# An antibody Fv against nucleoside diphosphate kinase

The target was a nucleoside diphosphate kinase from the Cyanobacteriota/Melainabacteria group. The site covered strands and nearby helices and loops, mixing charged and hydrophobic side chains.

Target sequence: MPEKTFFLIKPDGVARRLEEEIFDRVEKGGLKIVLRKKTVLTLEQAGNLYKPHFGKEFYPGLIEFITSGPVIACVVEGEQAVYYLRNLMGDTDPLKAKPGTIRGDLREDEVINNHGSIKNLVHGSDSPDSAEREIAIFFKEINL

Starting Fv: VH: QITLKESGPTLVKPTQTLTLTCTVSGFTRSYYGYHWIRQPPGKALEWLGVIYYGGIKNYNAAFMSRLTITKDNSKNQVVLTMNNMDPVDTATYYCARDYYSDDALAYWGQGTLVTVSS VL: DIQMTQSPSSLSASVGDRVTITCKASQDIFGFVAWYQQKPGKAPKLLIYDASERFTGVPDRFSGSGYGTDFTFTISSLQPEDIATYFCQQTLPLPPTFGQGTKLEIK

Numbering is sequential along each chain. Each round compared one variant with the current lead, initially the starting Fv. All structures and shifts in binding were computed, and none was checked experimentally.

## The CDR-H2, CDR-H3 and CDR-L3 loops

Round 1 tried heavy-chain N58E, where the asparagine only grazed target I142. Predicted binding was essentially unchanged, and the change was not kept. The glutamate found no lasting partner, suggesting that its charge had little to act on.

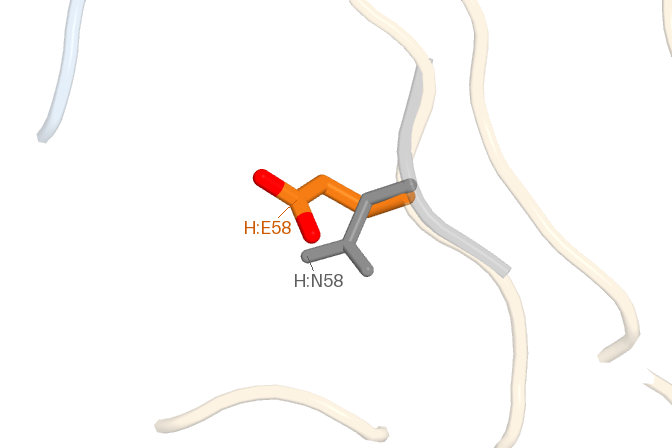
Heavy-chain N58E, with the old binder overlaid on the new pose, the old side chain gray and the new orange; target residues, blue in close-ups, are too distant to appear. Dashes in these pictures mark polar contacts in a single prediction; only those that persist from model to model count as bonds in the text.

Heavy-chain D102M, in round 2, replaced an aspartate in slight contact with target R36 and K38. The result was a large predicted loss. The Fv could not be placed reliably, perhaps because these basic residues favored an acidic neighbor over a hydrophobic one.

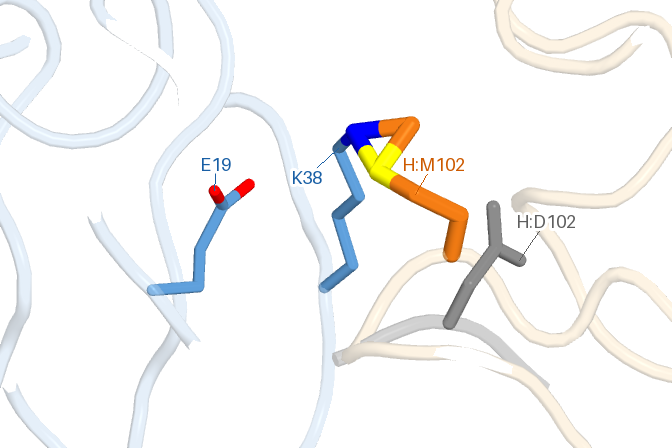
Heavy-chain D102M with target E19 and K38.

Round 3 made light-chain P93W at a proline with no consistent target contact. This was predicted to impair binding. The tryptophan packed against target V40, but light-chain F32 lost target T39 and V40, so the bulky ring may have displaced better packing.

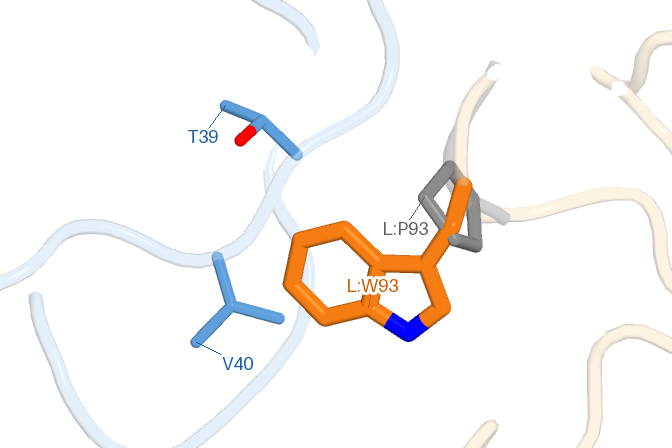
Light-chain P93W with target T39 and V40, the old binder overlaid on the new pose.

## The CDR-H1 and CDR-L1 loops

In round 4, heavy-chain R29Y replaced an arginine that formed a salt bridge with target D24. The variant was expected to be a much weaker binder. No dependable pose emerged, plausibly because tyrosine offered this acidic helix no positive charge.

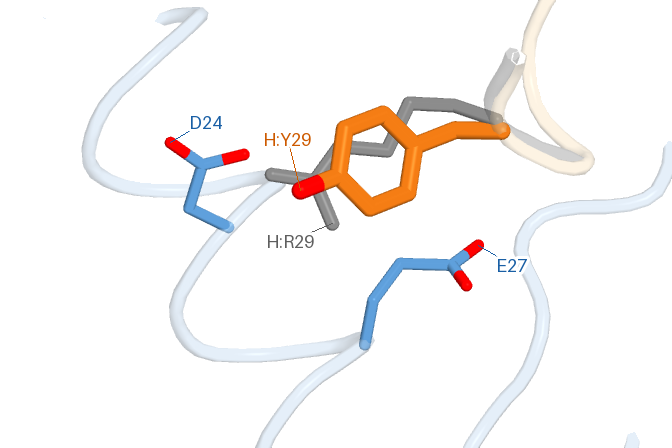
Heavy-chain R29Y with target D24 and E27.

Round 5 tested heavy-chain S30R, at a serine hydrogen-bonded to target E27 and the backbone of target I33. It was computed to be strongly unfavorable, and the binding geometry was uncertain. Arginine probably could not fit where a small hydroxyl reached the strand backbone, even with a glutamate nearby.

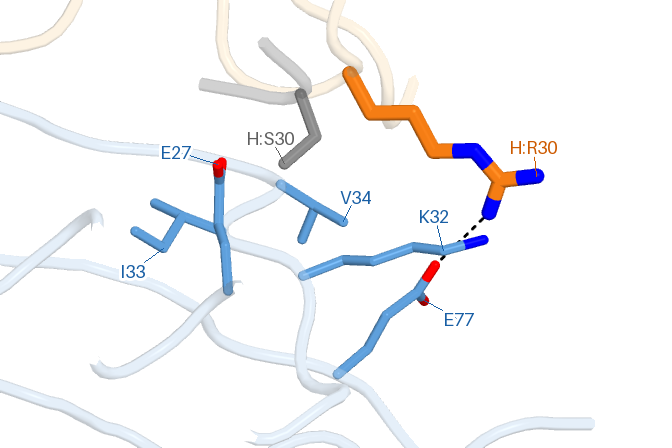
Heavy-chain S30R with target E27, K32, I33, V34 and E77.

Round 6 revisited the salt bridge to target D24 with heavy-chain R29N. A large predicted loss followed, with no trustworthy pose. Since neither an aromatic nor a small polar residue could substitute, arginine's charge and reach likely mattered.

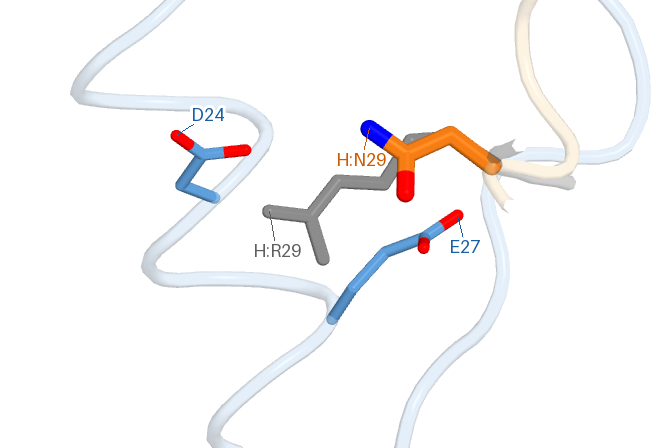
Heavy-chain R29N with target D24 and E27.

Light-chain I29L, in round 7, altered a residue lacking any stable target contact. It was predicted to impair binding. Leucine made no lasting contact either, but neighboring light-chain F32 lost target T39 and V40. The different branching may have nudged the loop, outweighing new contacts elsewhere with target E27, K38 and P70.

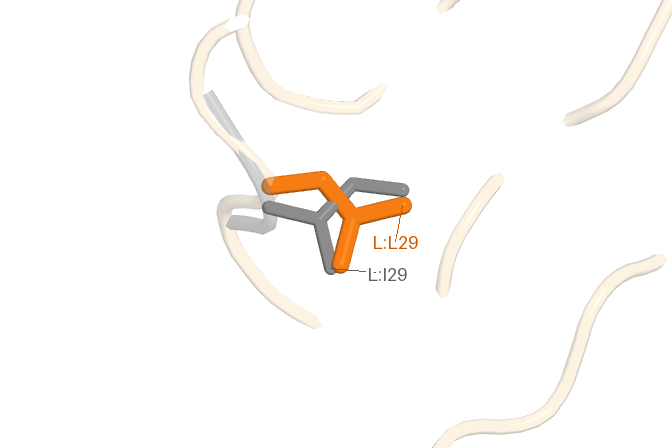
Light-chain I29L, the old binder overlaid on the new pose, with no target residue in range.

## Around target R36

Round 8 introduced heavy-chain Y100G. The tyrosine had rested against target E20 while its backbone hydrogen-bonded to target R36. This gave a predicted gain and became the current lead. Glycine kept the backbone bond, and light-chain D50 added packing against target R17. The ring may have cost more to accommodate than its contact repaid.

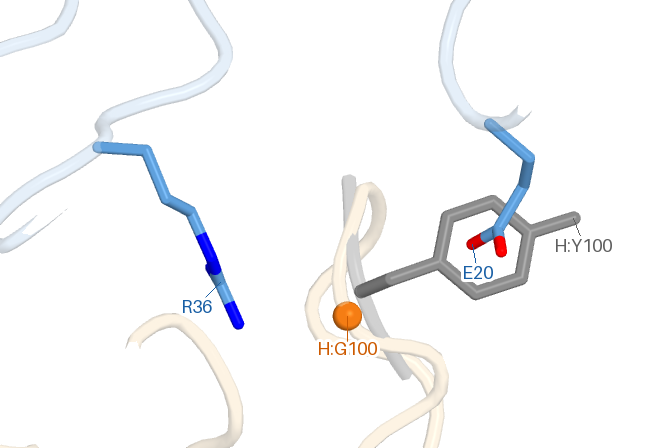
Heavy-chain Y100G with target E20 and R36.

Round 9 brought heavy-chain Y52D, at a tyrosine that only brushed target R36 in the current lead. It was predicted to impair binding severely, and no reliable pose was found. The ring had lain against target L35 in the starting Fv, so a small charged group may have suited that hydrophobic spot poorly.

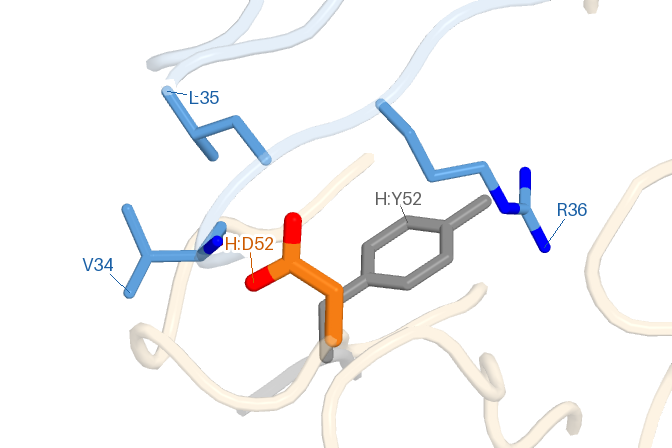
Heavy-chain Y52D with target V34, L35 and R36.

In round 10, heavy-chain D98Q replaced an aspartate salt-bridged to target R36. The variant was expected to be a weaker binder. Glutamine hardly reached that arginine, and the pose shifted. Despite some new contacts, heavy-chain G100 lost its bond to target R36 and heavy-chain D102 its salt bridge to target K38. The charge pair probably anchored the loop.

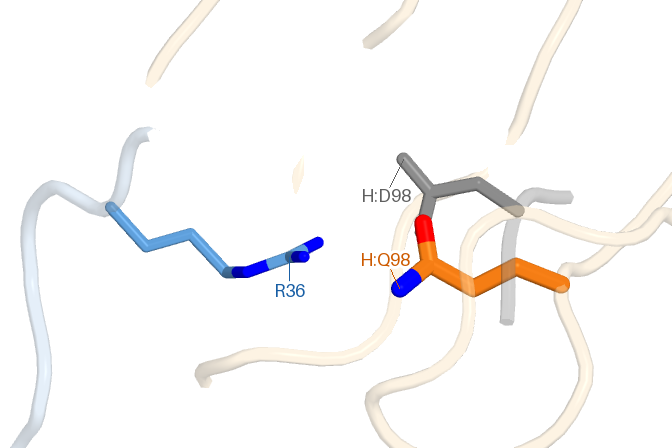
Heavy-chain D98Q with target R36.

## The CDR-L3 and CDR-H2 loops

Round 11 tried light-chain P96L, where the proline had no persistent target contact. It was computed to be favorable and joined the current lead. Leucine had no steady partner on the target either, and light-chain D50 lost its packing against target R17, so the contacts did not explain the gain.

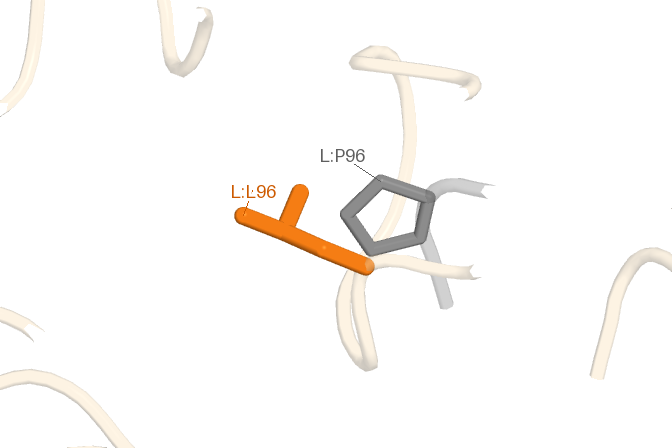
Light-chain P96L, with no target residue near enough to draw.

Heavy-chain I56P, in round 12, replaced an isoleucine lying against target L35. The change was computed to be about neutral and was set aside. Proline kept that packing. Heavy-chain R29 gained a salt bridge to target E27, possibly offsetting a lost hydrogen bond to target D24 and lost packing against target K32.

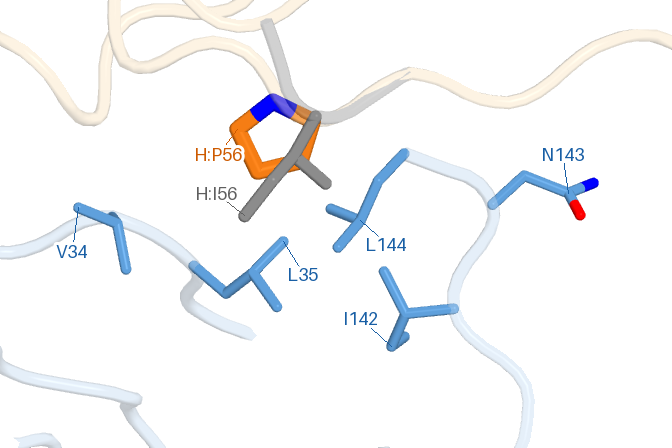
Heavy-chain I56P with target V34, L35, I142, N143 and L144.

## Along the target's acidic helix

Round 13 tested heavy-chain G100Y, at the glycine whose backbone bonded to target R36. The outcome was a predicted loss, so glycine stayed. Tyrosine retained the bond and touched target E19, E20 and F23. As round 8 suggested, crowding the helix or shielding its acids from water may have outweighed the extra contact.

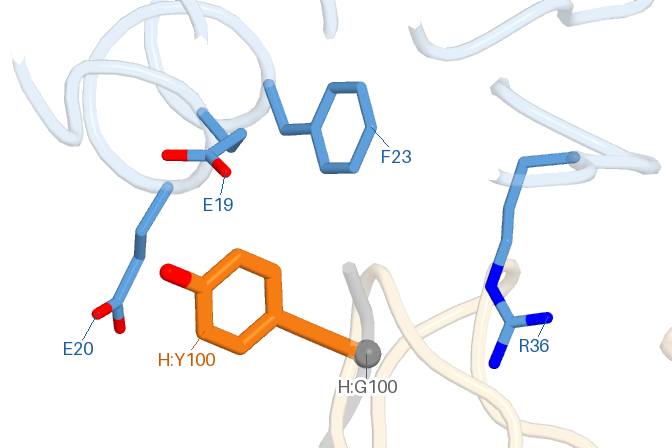
Heavy-chain G100Y with target E19, E20, F23 and R36.

Round 14 made heavy-chain Y31W. The tyrosine had packed against target F23, E27 and I33 and hydrogen-bonded to target D24, with its backbone bonded to target R36. Predicted binding held about level, and tyrosine was retained. Tryptophan traded the bond to target D24 for packing and kept the rest, suggesting that the aromatic surface mattered more than the hydroxyl.

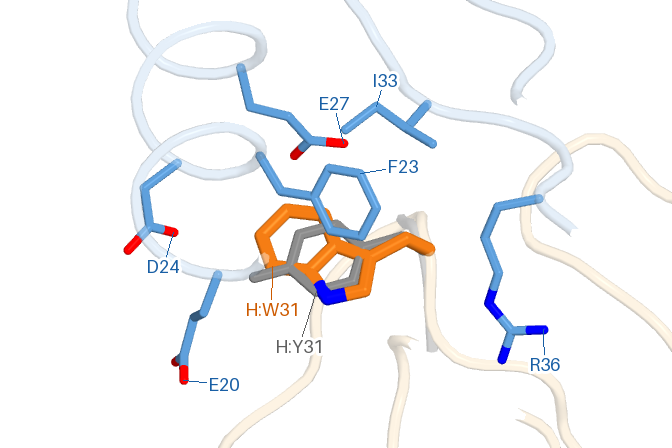
Heavy-chain Y31W with target E20, F23, D24, E27, I33 and R36.

In round 15, heavy-chain D102W replaced an aspartate that by then packed against target K38 and formed a salt bridge with it. This was computed to be unfavorable. Tryptophan reached target R17 and E20 and made a backbone bond to target K38, but that lysine lost its salt bridges to both this position and light-chain D50. As with methionine, hydrophobic bulk apparently could not replace the charge.

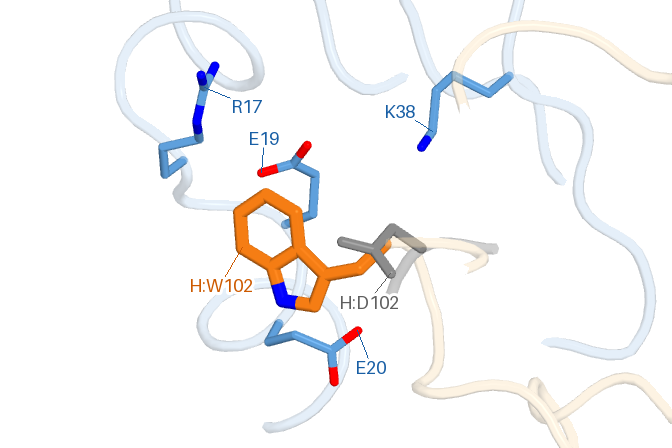
Heavy-chain D102W with target R17, E19, E20 and K38, the old binder overlaid on the new pose.

## Beside target V40 and R36

Round 16 tried light-chain F30Y, at a ring resting on target V40. No appreciable change in binding was predicted, and phenylalanine stayed. Tyrosine made the same contact, so its hydroxyl seemed to add little, while heavy-chain Y53 lost its packing against target K32.

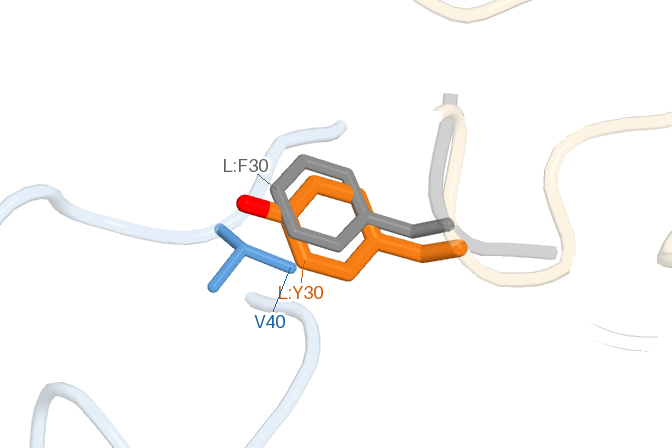
Light-chain F30Y with target V40.

Heavy-chain G33A, in round 17, added a methyl group where glycine skimmed target R36. It was predicted to improve binding and was kept. Alanine's contact remained marginal, while heavy-chain R29 gained packing against target E27. The less flexible residue may have steadied CDR-H1, though the contacts did not establish this.

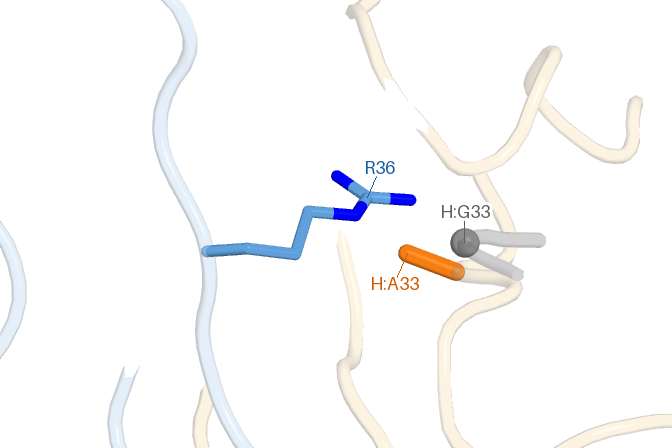
Heavy-chain G33A with target R36.

## What this target wants from a binder

The best variant combined heavy-chain G33A+Y100G with light-chain P96L. Its interface was modelled with confidence, and it was expected to be a much stronger binder than the starting Fv.

Final Fv: VH: QITLKESGPTLVKPTQTLTLTCTVSGFTRSYYAYHWIRQPPGKALEWLGVIYYGGIKNYNAAFMSRLTITKDNSKNQVVLTMNNMDPVDTATYYCARDYGSDDALAYWGQGTLVTVSS VL: DIQMTQSPSSLSASVGDRVTITCKASQDIFGFVAWYQQKPGKAPKLLIYDASERFTGVPDRFSGSGYGTDFTFTISSLQPEDIATYFCQQTLPLPLTFGQGTKLEIK

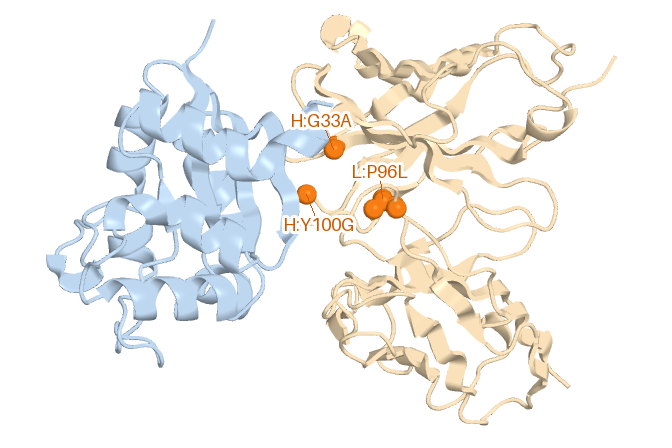
The final complex, with the target pale blue, the binder pale orange and side chains that differ from the start as orange spheres.

The predictions favored matched charges: aspartates at heavy-chain 98 and 103 facing target R36, another at heavy-chain 102 facing target K38, and arginine at heavy-chain 29 facing target D24. Light-chain D50 and E53 paired with target R17, although they and heavy-chain D103 were never varied.

Around those charges, the models preferred a small hydroxyl at heavy-chain 30 and tyrosine over aspartate at heavy-chain 52. They accepted either aromatic residue tested at heavy-chain 31 and light-chain 30, and favored alanine at heavy-chain 33, glycine at heavy-chain 100 and leucine at light-chain 96.

They argued against neutralizing the salt bridges, adding bulk at heavy-chain 30, 100 or 102, or disturbing the packing of light-chain F32 against target V40. Extra contact alone did not ensure a predicted gain.